Researcher: Which surface of the target, a DUF2218 domain-containing protein from Hyphomonas, does this antibody Fv cover?

The target sequence is: MITSTLVPTAKAEKYITQLARHWGHKFEVTEDAGTRIINFGAARCFLSAEPDALKATIETPSEDASKLEEVVADHLNRFAHREGPLTFNWTRLPA

The starting Fv is: VH: QVQLQESGPGLVKPSQTLSLTCSFSGFSLNDIFVFLGWIRQPSGKGLEWLAYIDGSDDTLYNPSLKSRLTISKDTSKNQVSLKITSVTAADTAVYFCARLLSISRQYWGQGTLVTVSS VL: DIQMTQSTSSLSASVGDRVTITCRASQRMGTLFAWYQQKPGKAVKLLIYYAIILQSGVPSRFSGSGSGTDYTLTISSLQQEDFATYFCQQYNFDSYTFGQGTKLEIK

Modeller: A mostly helical one. Trp23, Phe27, Phe40, Leu68 and Val71 form a hydrophobic patch, accompanied by charged Lys26, Lys67, Glu70 and Asp74. The site continues past Arg78 and His81 to a loop at Pro85. Target residues have no prefix, while the binder's heavy and light chains take H: and L:, each numbered sequentially. All structures and outcomes here come from computation, not experiment.

Researcher: Say we put H:Phe35→Tyr + H:Ser102→Thr into the binder. Gain, loss, or no real change?

Modeller: A predicted gain, making this the running best. In CDR-H3, H:Thr102 gives up serine's hydrogen bond to Glu70 but still lies against Glu70 and Asp74 and now reaches Val71, plausibly through its extra methyl. H:Tyr35 in CDR-H1, like the phenylalanine, makes no lasting contact, while H:Ile32 picks up Lys26. Neither substitution can be credited alone.

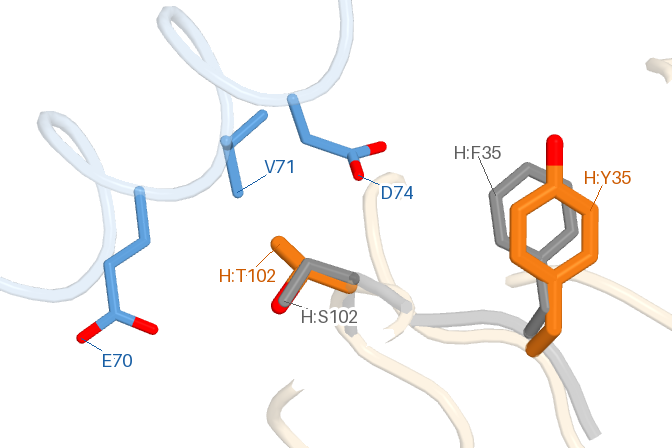
H:Ser102→Thr and H:Phe35→Tyr with target Glu70, Val71 and Asp74, showing old side chains in gray, new ones in orange and target residues in blue. These views use one predicted model apiece and draw its polar contacts as dashes; the discussion ignores those that don't recur across predictions.

Researcher: Does H:Phe33→Tyr hurt or help binding?

Modeller: It is predicted to hurt badly. H:Phe33 in CDR-H1 nestles among Trp23, Phe27, Phe40, Leu68 and Val71, and with tyrosine the binder cannot be placed reliably. The likely problem is burying a hydroxyl among nonpolar side chains. Phenylalanine stays.

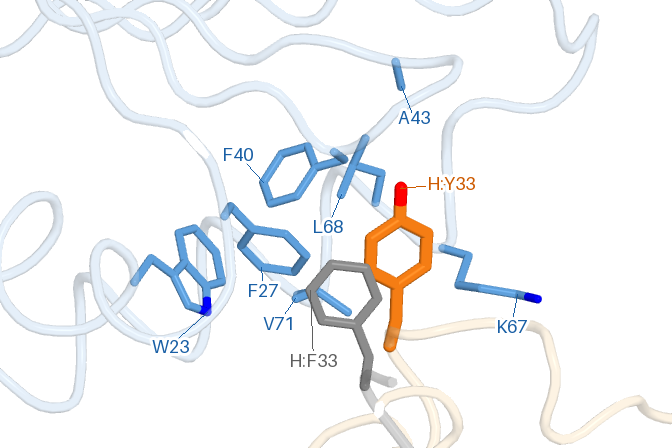
H:Phe33→Tyr with target Trp23, Phe27, Phe40, Leu68 and Val71.

Researcher: Is H:Phe33→Val enhancing, neutral, or detrimental for affinity?

Modeller: Strongly detrimental in the prediction, with no dependable bound arrangement, so it is dropped. Valine is hydrophobic but probably too short to fill the space the ring occupies. The patch seems to select for shape as well as greasiness.

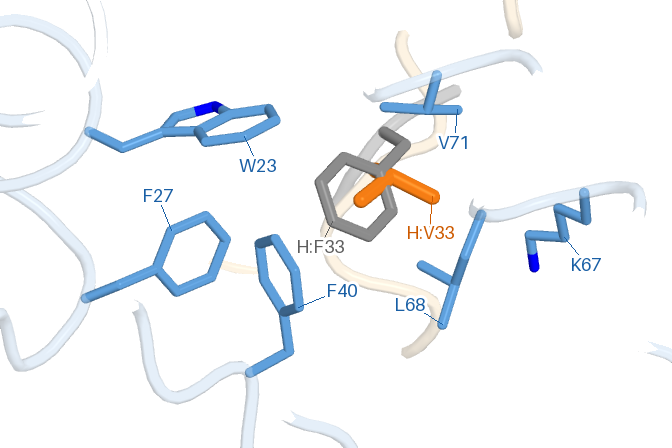
H:Phe33→Val with target Trp23, Phe27, Phe40, Leu68 and Val71.

Researcher: Does the Fv bind better with H:Arg105→Glu + L:Tyr50→Gln?

Modeller: No, it is modelled as worse, and the running best stands. H:Arg105 in CDR-H3 forms a salt bridge with Glu70, while L:Tyr50 in CDR-L2 hydrogen-bonds to Asp74 and rests against Asn77 and Pro85. The candidate's placement is uncertain, but glutamate could repel Glu70, and glutamine lacks the ring's broad surface.

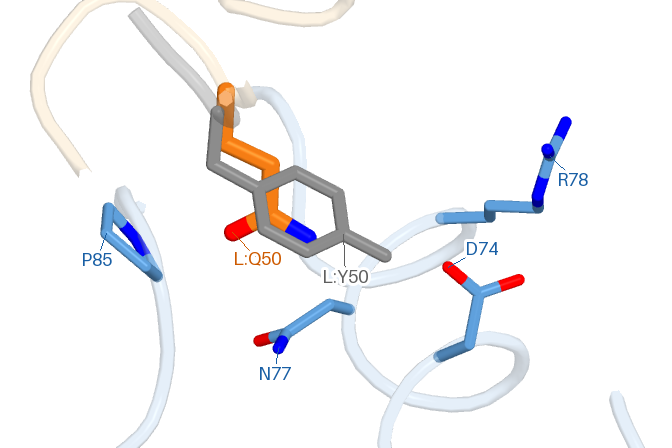
L:Tyr50→Gln, overlaid on the earlier design's pose, with target Asp74, Asn77, Arg78 and Pro85.

Researcher: After H:Ser56→Arg + L:Tyr50→Val, how well does it bind?

Modeller: Far less well, the prediction says, so neither is kept. H:Ser56 in CDR-H2 only grazes Lys26, and arginine would bring a like charge near that lysine. Valine cannot reproduce the hydrogen bonds from L:Tyr50 to Asp74. With no trustworthy complex, either explanation remains possible.

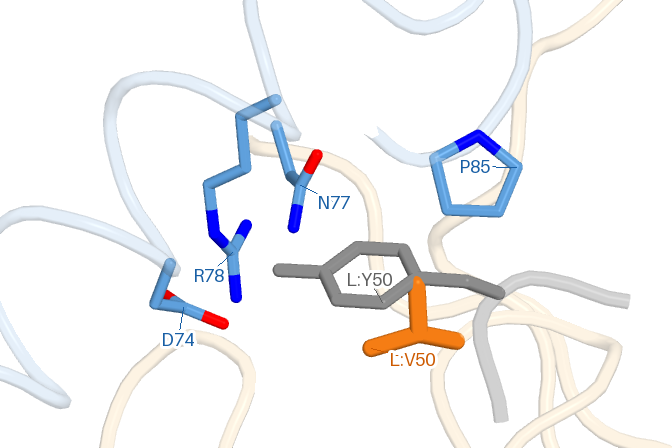
L:Tyr50→Val, overlaid on the earlier design's pose, with target Asp74, Asn77, Arg78 and Pro85.

Researcher: Is H:Arg105→Glu + L:Phe93→Glu likely to strengthen binding?

Modeller: No, it is expected to weaken it greatly, and both are discarded. No clear binding mode emerges. An acid again replaces the partner of Glu70, and CDR-L3 loses the ring that lies against Arg78 and Phe79. Glutamate might seem a match for Arg78, but any such attraction apparently fails to make up for the losses.

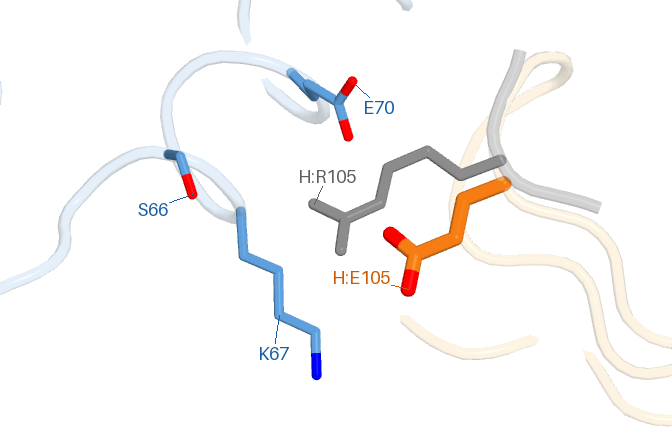
H:Arg105→Glu with target Ser66, Lys67 and Glu70.

Researcher: Suppose we introduce H:Asp58→Ser + H:Thr102→Arg. Gain, loss, or no real change?

Modeller: A large predicted loss, leaving the running best unchanged. H:Asp58 in CDR-H2 only brushes Lys26 in that design, whereas H:Thr102 fits against Glu70, Val71 and Asp74. Arginine may be too bulky there despite the nearby acids, though the candidate has no reliable structure and losing the aspartate may also matter.

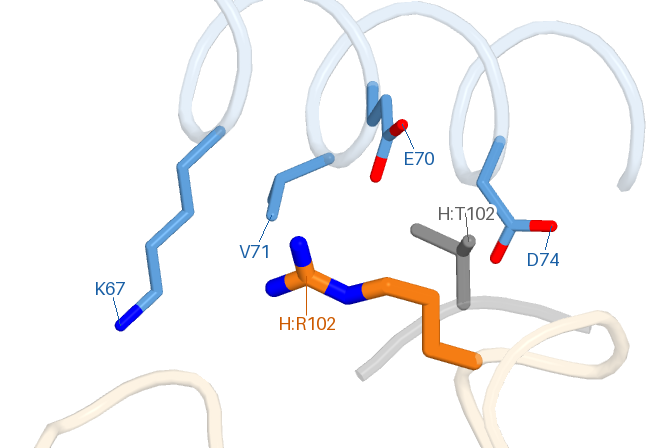
H:Thr102→Arg with target Lys67, Glu70, Val71 and Asp74.

Researcher: Would H:Val34→Tyr help or hurt?

Modeller: It helps predicted binding and joins the running best. Valine at this CDR-H1 position has no persistent contact, and tyrosine just reaches Lys67. Its neighbour H:Tyr35 gains a hydrogen bond to Lys26, so the benefit may be indirect, through how the loop sits.

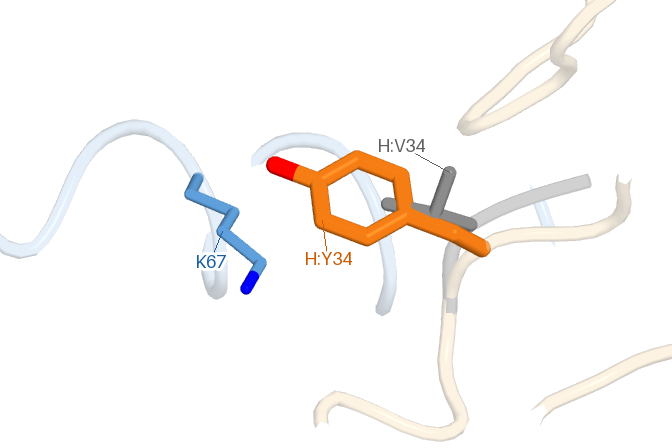
H:Val34→Tyr with target Lys67.

Researcher: How would you classify H:Leu100→Lys + H:Arg105→Asn: enhancing, neutral, or detrimental?

Modeller: Enhancing, as computed, and both CDR-H3 substitutions carry forward. H:Asn105 replaces the salt bridge to Glu70 with a hydrogen bond, and H:Thr102 gains one to the same acid, suggesting that neutral donors can satisfy it. Neither leucine nor lysine at H:100 holds a steady contact here, and H:Phe33 loses touch with Trp23, so the contacts explain the gain only partly.

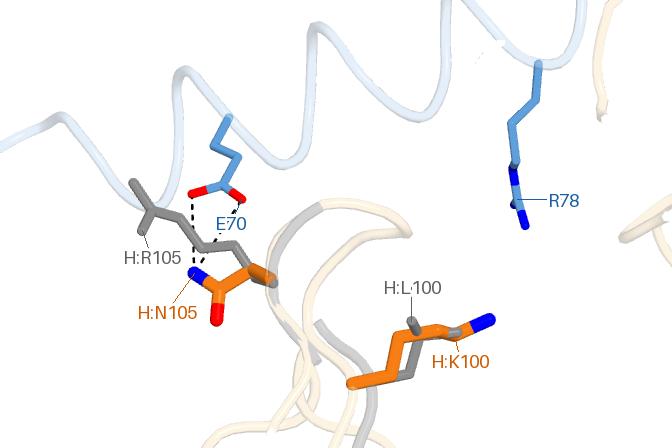
H:Arg105→Asn and H:Leu100→Lys with target Glu70 and Arg78.

Researcher: Is binding better with L:Tyr50→His?

Modeller: No, it is predicted to be worse, so tyrosine remains. Histidine still meets Asn77 but loses Pro85 and the hydrogen bonds to the side chain and backbone of Asp74. The smaller ring probably cannot reach as far as tyrosine's hydroxyl.

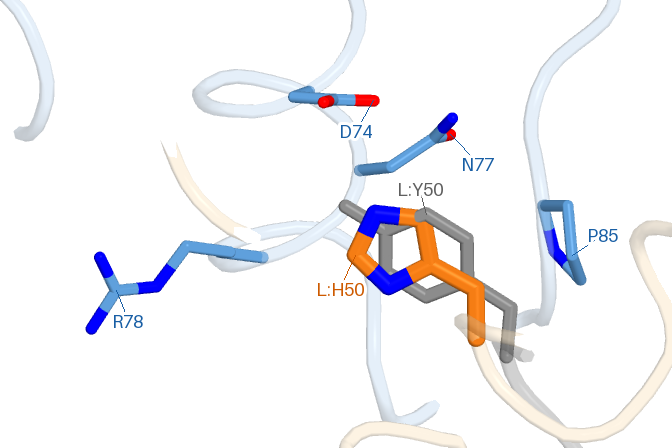
L:Tyr50→His with target Asp74, Asn77, Arg78 and Pro85.

Researcher: How well does the Fv bind after H:Tyr34→Phe + H:Tyr35→Ala?

Modeller: Much less well in the model, and both tyrosines stay. In the running best they lightly touch Lys67 and Lys26, respectively. H:Phe34 actually sits more firmly against Lys67, while H:Ala35 has no stable contact. These small changes hardly explain so large a drop. Removing the ring at H:35 may leave the loop unsupported, but that substitution is not isolated.

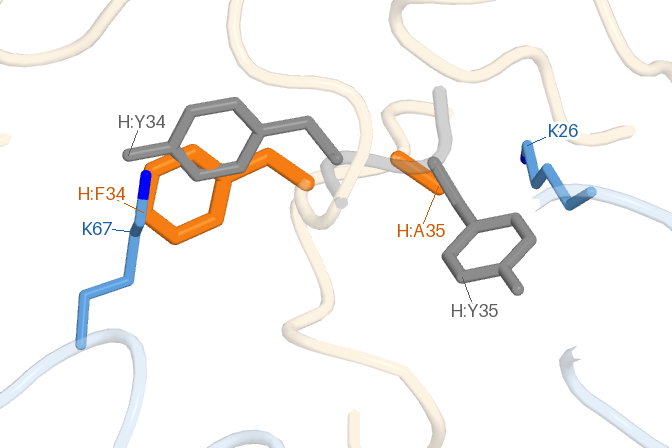
H:Tyr34→Phe and H:Tyr35→Ala with target Lys26 and Lys67.

Researcher: Is H:Ile32→Pro + L:Tyr91→Phe likely to tighten binding?

Modeller: Yes, that is the prediction, and this candidate becomes the running best. Proline in CDR-H1 keeps isoleucine's contact with Phe27, and neither ring at L:91 in CDR-L3 steadily engages the target. Elsewhere, H:Phe33 regains Trp23, H:Ser56 settles against Lys26 and L:Tyr50 meets Arg78. Proline may stiffen its loop in a useful shape, although the light-chain change could contribute too.

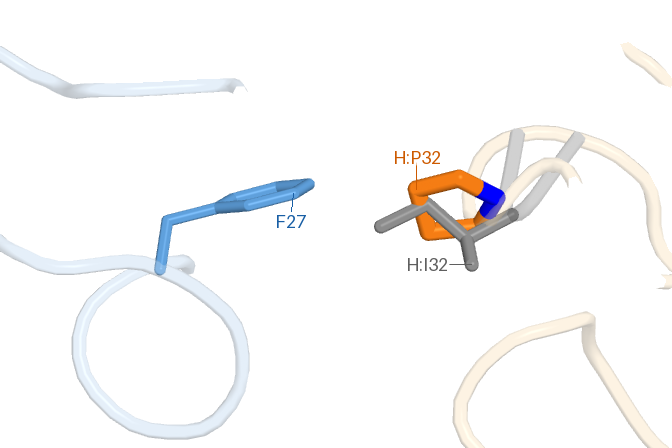
H:Ile32→Pro with target Phe27.

Researcher: Say we engineer in H:Tyr35→Glu + L:Arg28→Trp. Gain, loss, or little change?

Modeller: A large computed loss, so neither is adopted. H:Glu35 trades the hydrogen bond with Lys26 for a salt bridge with Arg82. In CDR-L1, tryptophan loses arginine's glancing contact with Arg82, and L:Thr31 loses a hydrogen bond to the backbone of His81. H:Lys100 no longer sits near the like-charged Arg78. Together these suggest a shifted binder, whose better charge pairing does not repay the disruption.

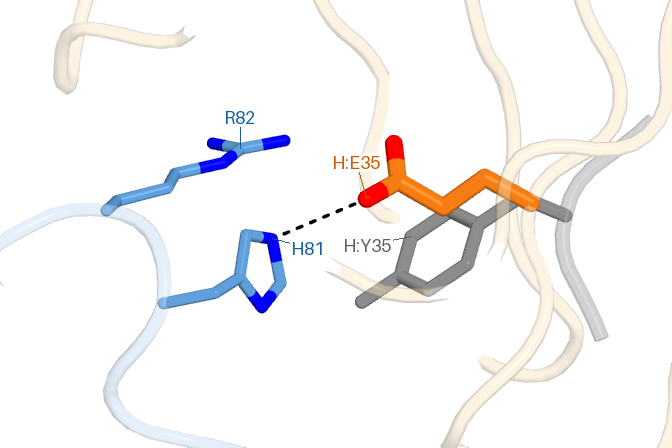
H:Tyr35→Glu, with the old binder overlaid on the new pose, and target His81 and Arg82.

Researcher: Does H:Ser104→Ala + L:Ile53→Gly hurt or help?

Modeller: It hurts predicted binding severely and is set aside. H:Ser104 in CDR-H3 only skims Glu70, while L:Ile53 in CDR-L2 leans on Pro85. Glycine would remove that nonpolar contact and could loosen the loop, but no convincing complex is obtained and the two effects cannot be separated.

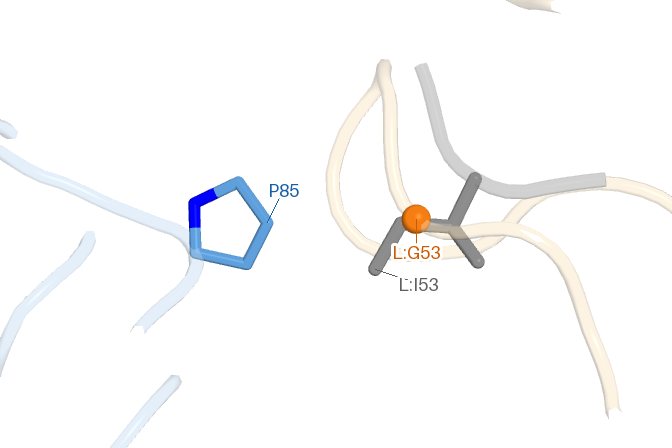
L:Ile53→Gly with target Pro85.

Researcher: Classify L:Asn92→Trp + L:Phe93→His: enhancing, neutral, or detrimental?

Modeller: Highly detrimental to modelled affinity, so the running best holds. In CDR-L3, tryptophan exchanges asparagine's faint contact with Arg78 for packing against His81. Histidine keeps none of phenylalanine's contacts with His22, His75, Arg78 and Phe79, which plausibly costs more. H:Tyr35 also loses its hydrogen bond to Lys26. A salt bridge gained between H:Asp58 and Lys26, and the separation of H:Lys100 from Arg78, apparently do not compensate.

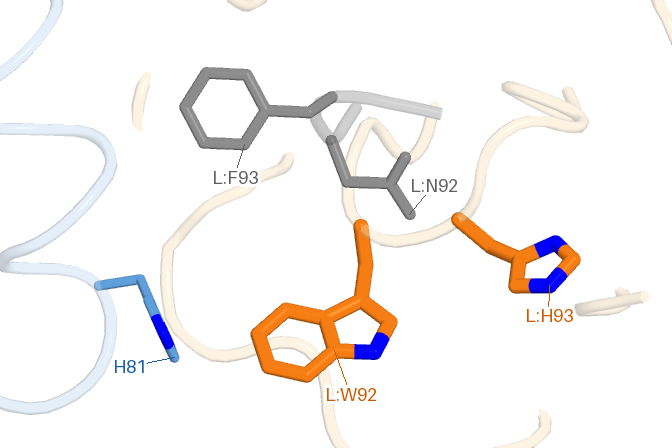
L:Phe93→His and L:Asn92→Trp, with the old binder overlaid on the new pose, and target His81.

Researcher: Which design ranks highest overall?

Modeller: The one carrying H:Ile32→Pro + H:Val34→Tyr + H:Phe35→Tyr + H:Leu100→Lys + H:Ser102→Thr + H:Arg105→Asn + L:Tyr91→Phe. It is predicted to bind far better than the start, with a confidently modelled interface.

Its sequence is: VH: QVQLQESGPGLVKPSQTLSLTCSFSGFSLNDPFYYLGWIRQPSGKGLEWLAYIDGSDDTLYNPSLKSRLTISKDTSKNQVSLKITSVTAADTAVYFCARKLTISNQYWGQGTLVTVSS VL: DIQMTQSTSSLSASVGDRVTITCRASQRMGTLFAWYQQKPGKAVKLLIYYAIILQSGVPSRFSGSGSGTDYTLTISSLQQEDFATYFCQQFNFDSYTFGQGTKLEIK

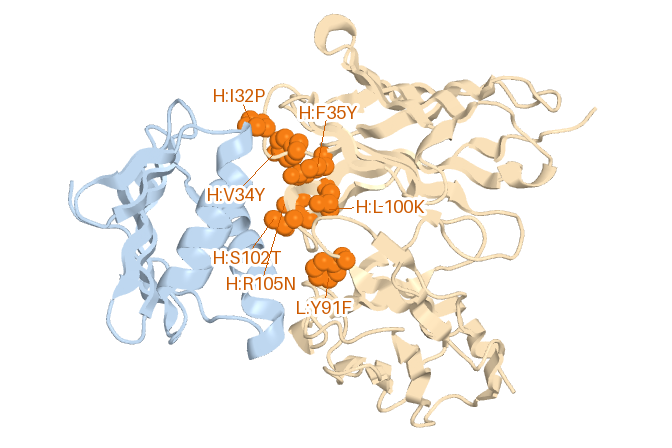
The whole final complex, with the target in pale blue, the binder in pale orange and side chains that differ from the start as orange spheres.

Researcher: What does this target want from a binder?

Modeller: The predictions most clearly favor phenylalanine at H:33 for the hydrophobic patch, tyrosine at L:50 to hydrogen-bond with Asp74, and tyrosine over valine at H:34 near Lys67. Each rests on single substitutions.

Paired changes suggest the rest: compact, neutral donors at H:102 and H:105 for Glu70, tyrosine at H:35 for Lys26, proline at H:32 beside Phe27, and nonpolar packing from L:Phe93 around Phe79 and from L:Ile53 on Pro85. The salt bridges from H:Asp31 to Lys67 and from H:Asp54 to Lys26 appear in both the starting and final designs, but no candidate varies them.

The predictions argue against a hydroxyl or a smaller side chain at H:33, and against shortening L:50. More tentatively, they disfavor an acid facing Glu70, bulk at H:102, glycine at L:53, and small or more polar replacements for the rings at H:35 and L:93, even when a new salt bridge appears.